# Designing a helical minibinder against EAF5

A protein surface that mixes charged and nonpolar side chains poses a chemical problem: a binder must cover the nonpolar groups without stranding charges away from water or a partner. The helical site considered here, on chromatin modification-related protein EAF5 from Zygosaccharomyces, presented such a mixture. All structures and binding effects below were predicted by computation, and none was measured experimentally.

Target sequence: MIPQVSELVVLQTIYLLLQNGESVKVSLVKLTNEIRNSVLVRQLSTGEPPLDINDILSIVKRVLPNQRISLVDGQLSFPHLQLNELKQEIQSRRQTLQNSQLQVIRQLEEQILHPRKVDPKREKLLQLYRDTVLNKLNKSHTLDQLYAQVPQDTSVTKCHIALDSIKNDTPSSVHELQLTLQLAICNAKACTRTGSKEWQLCTQAQIDLDETVQFMRRALE

Starting binder, 87 residues: NEDEEYFREALRRFKELLRELEEIYGGGSPEDREKGREAIRGFRRRFRKIREEFRDDPEEGRKLLDFLLEMLEVFLEIVAEKLAERR

Co-folded model of the target and the binder:
Amino acid sequence: MIPQVSELVVLQTIYLLLQNGESVKVSLVKLTNEIRNSVLVRQLSTGEPPLDINDILSIVKRVLPNQRISLVDGQLSFPHLQLNELKQEIQSRRQTLQNSQLQVIRQLEEQILHPRKVDPKREKLLQLYRDTVLNKLNKSHTLDQLYAQVPQDTSVTKCHIALDSIKNDTPSSVHELQLTLQLAICNAKACTRTGSKEWQLCTQAQIDLDETVQFMRRALE
Amino acid sequence: NEDEEYFREALRRFKELLRELEEIYGGGSPEDREKGREAIRGFRRRFRKIREEFRDDPEEGRKLLDFLLEMLEVFLEIVAEKLAERR
């Protein structure tokens, strides 16, 4: 995906989440999940790894350089951002894109403003799976302690989301659950020595997550 | 021994739930049957990993087995409802 498209996608998603939520804060996990859920964004990213949460955060910092962006408990704050100014920036950037690329903006709007209703049974299944993975990670108090001590902006981690914040959020989809747990596992793994028992637990948890998400998504559609 | 009895009961229930899952998918299309086989393999793989954990740490293994069985029960409910709606 070319930078102009990825930058516009990030700006548009932030705008829609702020507008729809009537909030000054945007969940970094939610932001990343909405972008990764877009079929058209995946099509425009031909041959590239999916944007991870660190990629998204880097883009946010690049497209909003004049903002004092803070990230607390997985929430991005934009204290000086004016929605009408953001809307104008988005409209200006849209003029540089082809119509096929602009269809992603319409898809994001439909996703965010008209989300699918969450089935309570599916929500319970997602909660049970999240708890299973997190209990496995919490088997070692060392991983829990290391994860909780990771500074938000260090070069040691690729993304900061507190493990407790992950435990308290209910994911709305299998994809959001996968993204959230991948981030938790990656953050925990970054705090371990390569080859250690804790490192191996995180590596195996990643494999189990990928396998479980694959069959749940396929079976549940 | 108490841990062995718990494991045997959990294994019996796990097999019963997998059989039910196979029946639900078996009443569907060939695509549904393939999804069912994939899901059953996934749950069996997770059970085998938990069995190994149970041998080393029965207390943690019990927690993981309880989670797996509850997940499978809820999964069954979702799939049964979904396939019934297609009728």

Each substitution was made in the baseline, meaning the best design up to that step, and compared with it.

## Step 1. K49Y

K49Y, in binder helix 2, was predicted to be deleterious. It exchanged a flexible cation for an aromatic ring, but neither design had a reliable placement on the target, so contacts could not explain the result. Lys49 was kept.

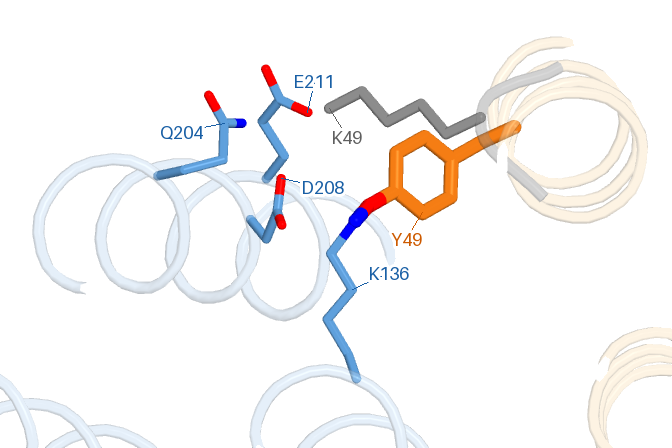
K49Y is shown with the old side chain in gray, the new one in orange, and target Lys136, Gln204, Asp208 and Glu211 in blue. Dashes in these pictures mark polar contacts in a single prediction; the discussion ignores those that don't recur across predictions.

## Step 2. I78T

I78T, in helix 3, scored below the baseline. Threonine is smaller, more polar and less suited to helices than isoleucine, but with the binding mode still uncertain, no particular contact could be blamed.

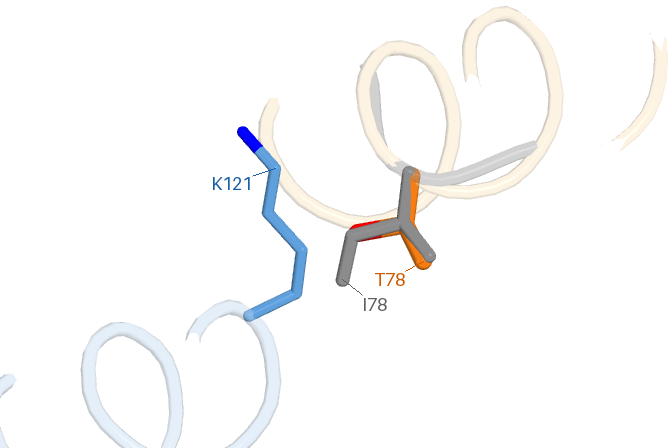
I78T is shown near target Lys121, with the old binder laid onto the new pose.

## Step 3. K35E

The predicted effect of K35E, in helix 2, was negative. Reversing the charge left the binder without a well-defined position on the target, and the starting design remained the baseline.

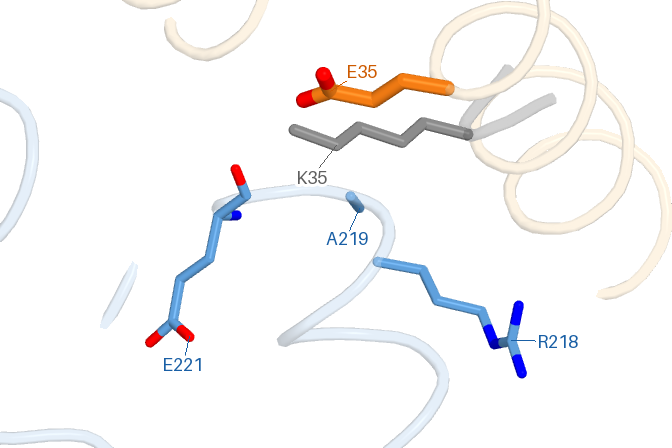
K35E is shown with target Arg218, Ala219 and Glu221.

## Step 4. V74W

V74W, in helix 3, underperformed in silico and was discarded. The bulky indole may have been hard to accommodate, although neither complex was modelled reliably enough to tell.

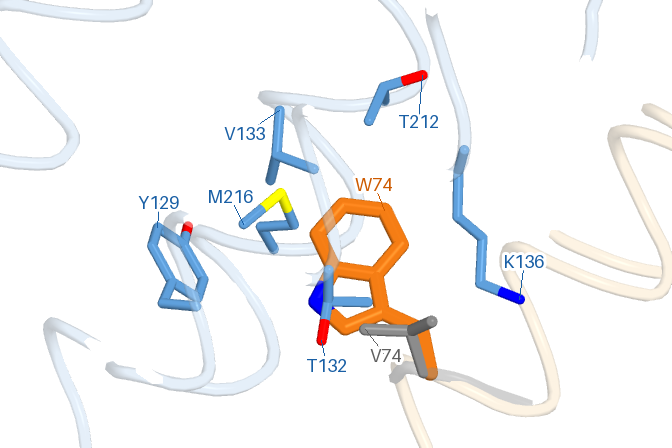
V74W is shown near target Tyr129, Thr132, Thr212 and Met216, with the old binder laid onto the new pose.

## Step 5. K35I

K35I scored far above the baseline and was carried forward. The binder now adopted a well-defined pose, with Ile35 of helix 2 resting against target Arg218 and Ala219. The methylene groups of arginine and the methyl of alanine offer nonpolar surface, which probably suited isoleucine better than either lysine or glutamate.

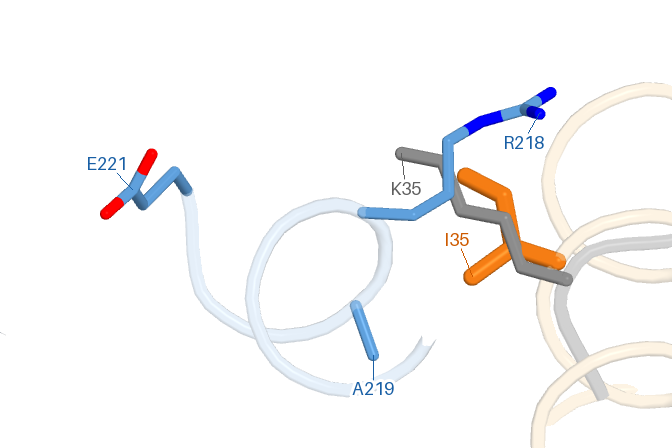
K35I is shown with target Arg218, Ala219 and Glu221.

## Step 6. Y25W

Y25W, in helix 1, was predicted to be strongly deleterious. Binder Tyr25 only grazed target Ala219, yet with tryptophan the binding mode became uncertain. So slight a contact did not explain the loss; the larger ring may have disturbed the binder's own packing.

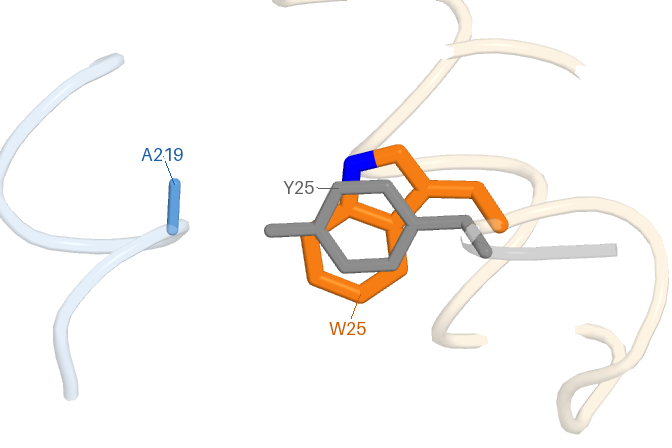
Y25W is shown beside target Ala219.

## Step 7. E81I

E81I, in helix 3, scored far below the baseline. Binder Glu81 had formed a salt bridge with target Lys121 while lying near the like-charged target Asp119. Isoleucine removed attraction and repulsion together, and no reliable pose remained, suggesting that the attraction mattered more.

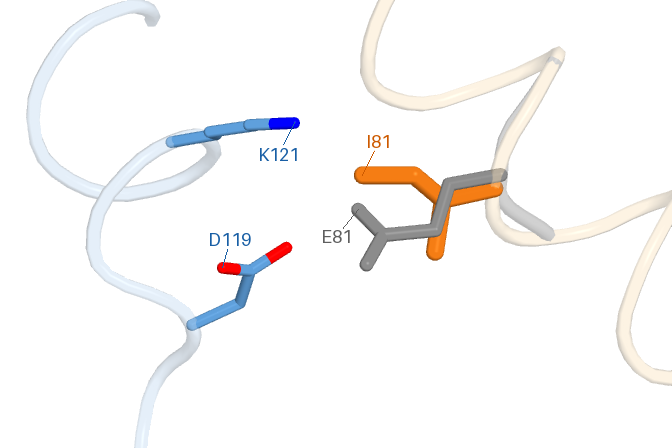
E81I is shown with target Asp119 and Lys121, with the variant laid onto the earlier pose.

## Step 8. E77Y

The predicted effect of E77Y was strongly negative. Binder Glu77, a turn from Glu81 in helix 3, had made only marginal contact with target Lys121, but the tyrosine variant could not be placed with confidence. Lost longer-range attraction or added bulk may have been responsible. Both glutamates stayed.

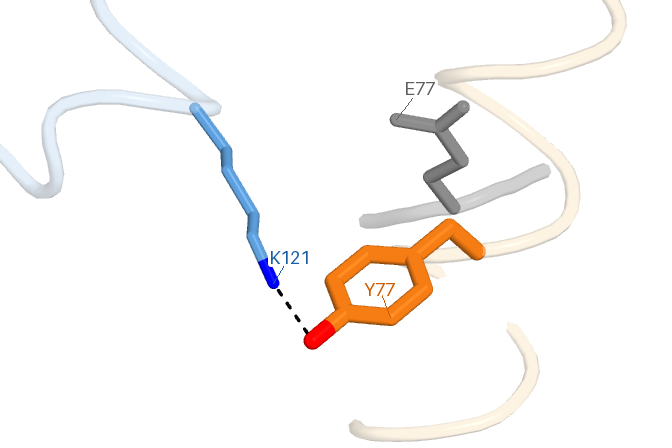
E77Y is shown beside target Lys121.

## Step 9. R45L

R45L, in helix 2, was predicted to be roughly neutral. Arginine and leucine each merely brushed target Glu211, suggesting that the positive charge contributed little in this design. The baseline retained Arg45.

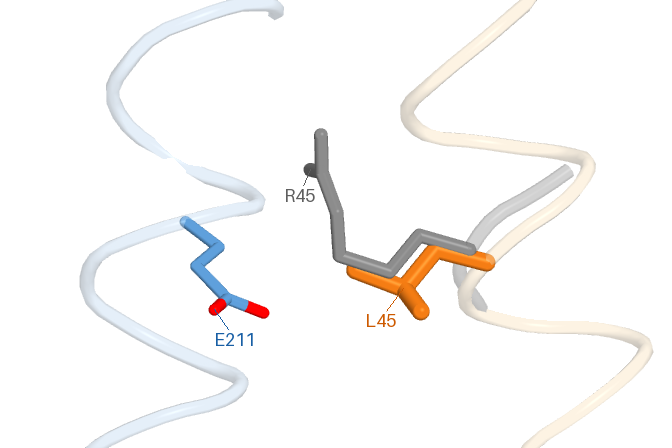
R45L is shown beside target Glu211.

## Step 10. V74L

V74L outperformed the baseline in silico and joined K35I. Binder Val74 had lain against target Lys121, Lys124 and Leu125; leucine contacted Lys124 and Leu125. Elsewhere, binder Arg46 lost a hydrogen bond to the backbone of target Asp208.

The contacts alone did not explain the gain. Leucine favors helices more than valine does, and it may have fitted the lysine stems and target Leu125 without the bulk of tryptophan.

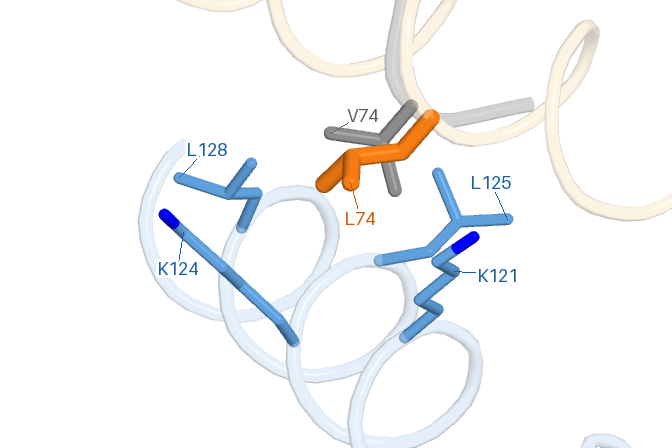
V74L is shown with target Lys121, Lys124, Leu125 and Leu128.

## Step 11. F43V

F43V, in helix 2, underperformed by a wide margin in silico. Binder Phe43 had packed against target Phe215, whereas the valine variant had no dependable pose. A short, branched side chain probably could not replace the contact between aromatic rings.

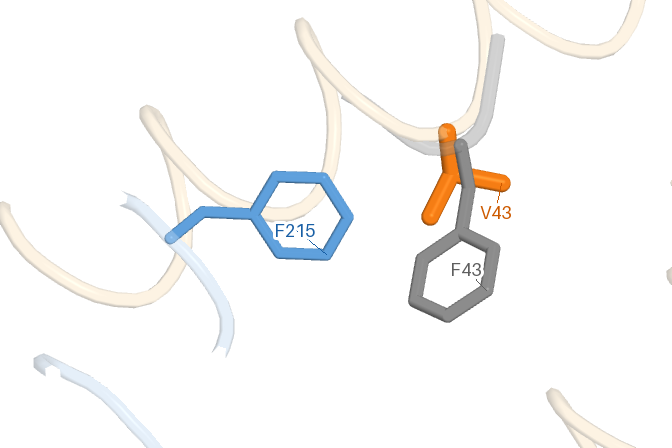
F43V is shown beside target Phe215, with the variant laid onto the earlier pose.

## Step 12. I35D

I35D scored far below the baseline. Replacing the isoleucine that sat against target Arg218 and Ala219 left the binding mode unresolved. Although aspartate could in principle pair with arginine, every charged residue tried here fared poorly beside isoleucine, which pointed to a need for nonpolar packing.

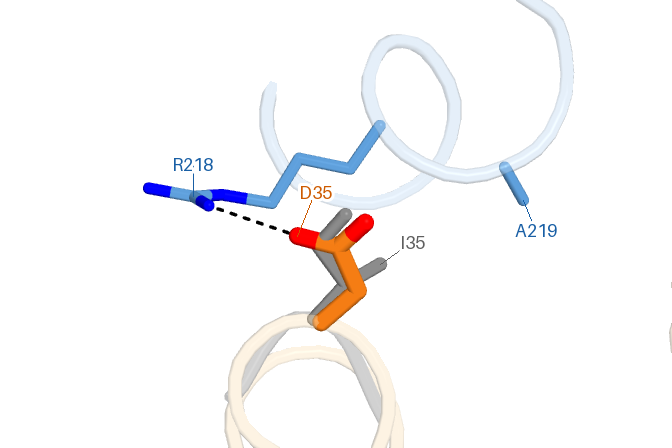
I35D is shown with target Arg218 and Ala219.

## Step 13. R46I

R46I, in helix 2, was predicted to be beneficial and entered the baseline. Binder Arg46 had formed salt bridges with target Asp208 and Glu211, but lay close to the positive target Lys136. Isoleucine only lightly touched target Tyr129 and Thr212.

Other contacts shifted too. Binder Lys49 and Phe67 gained packing against target Asp208 and Leu128, respectively, and binder Asp56 replaced Asp57 in a salt bridge with target Lys139. Binder Glu60 and Ile78 lost their respective packing against target Lys139 and Leu125. Relief of repulsion, together with this resettling, may have outweighed the lost interactions.

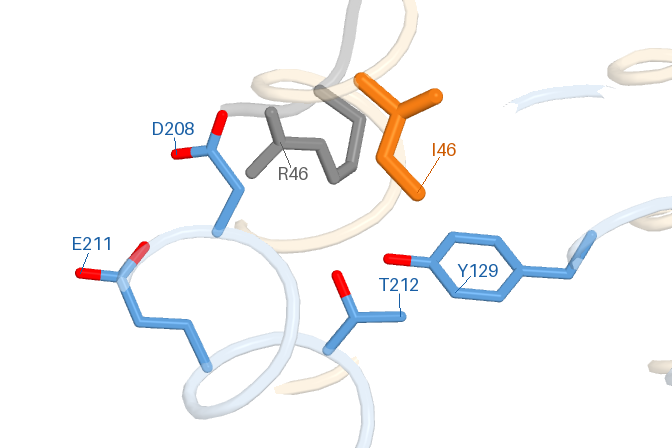
R46I is shown with target Tyr129, Asp208, Glu211 and Thr212.

## Step 14. E81I

E81I, made in the updated baseline, was predicted to be strongly deleterious. The salt bridge from binder Glu81 to target Lys121 was removed, and the pose again became uncertain. Agreement across two backgrounds strengthened the inference that this ion pair helped to position helix 3.

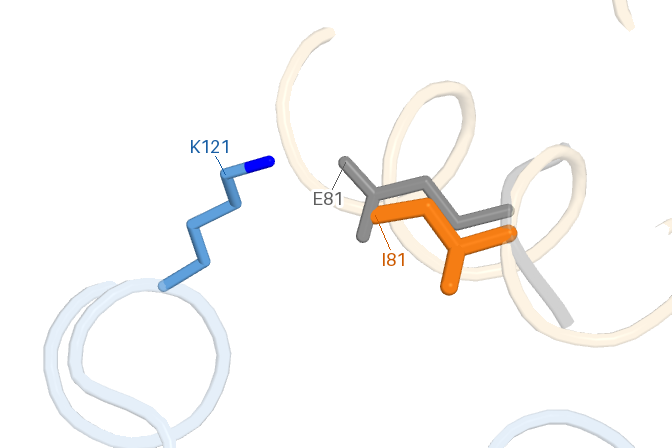
E81I is shown beside target Lys121, with the variant laid onto the earlier pose.

## Step 15. E60N

E60N, in helix 3, scored about level with the baseline and was not adopted. Asparagine formed a hydrogen bond to target Asn135, which glutamate had scarcely reached. Binder Glu53 moved its salt bridge from target Lys136 to Lys139, and binder Leu64 gained contact with target Thr132, but binder Phe54 lost its packing against both lysines. Gains and losses apparently cancelled.

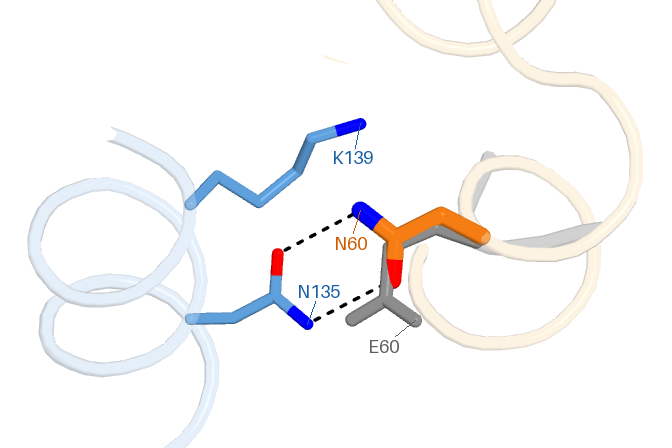
E60N is shown with target Asn135 and Lys139.

## Step 16. Y25W

In this baseline, Y25W had a strongly negative predicted effect. Binder Tyr25 had skimmed target Ala219, while tryptophan made no consistent target contact. Binder Met71 gained packing against target Leu125, but the salt bridges from binder Lys49 to target Asp208 and from binder Asp56 to target Lys139 disappeared. The larger ring may have acted indirectly by shifting the helices.

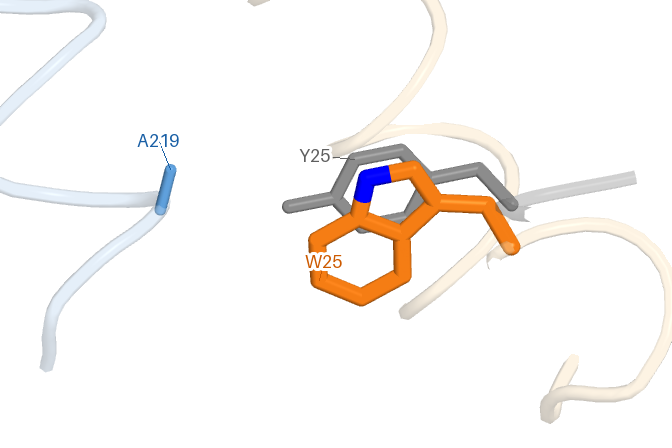
Y25W is shown beside target Ala219.

## The resulting design

The best design carried K35I/R46I/V74L. It scored far above the starting binder and had a confidently predicted interface.

Final sequence: NEDEEYFREALRRFKELLRELEEIYGGGSPEDREIGREAIRGFRRIFRKIREEFRDDPEEGRKLLDFLLEMLELFLEIVAEKLAERR

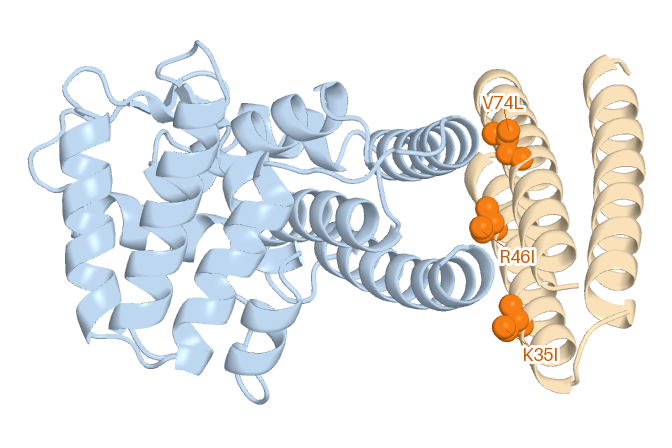
The final complex is shown with the target in pale blue, the binder in pale orange, and side chains that differ from the start as orange spheres.

## What the predictions favored

The modelled interface rested on nonpolar side chains from binder helices 2 and 3. Binder Ile35 covered target Arg218 and Ala219, while binder Ala39, Phe43 and Phe75 gathered around target Phe215. Binder Phe67, Met71, Leu74 and Ile78 lay along the target helix bearing Lys121, Leu125 and Leu128. Among the positions tested, the predictions favored isoleucine over charged residues at 35 and 46, an aromatic ring at 43, and a medium-sized aliphatic residue at 74.

Complementary charges surrounded this packing. Binder Glu77 and Glu81 paired with target Lys121, and replacing either carried a large predicted cost. Binder Glu38, Lys49, Glu53 and Asp56 paired with target Arg218, Asp208, Lys136 and Lys139, respectively, although their individual contributions were not established. Binder positions 45 and 60 tolerated the substitutions tried.

The predictions argued against a charge at binder position 35, a small residue at 43, and loss of the acids facing target Lys121. They also disfavored tryptophan at 25, even though that position hardly met the target. Tyrosine at 49, tryptophan at 74 and threonine at 78 were disfavored too, but were tested only before the binder had a reliable pose.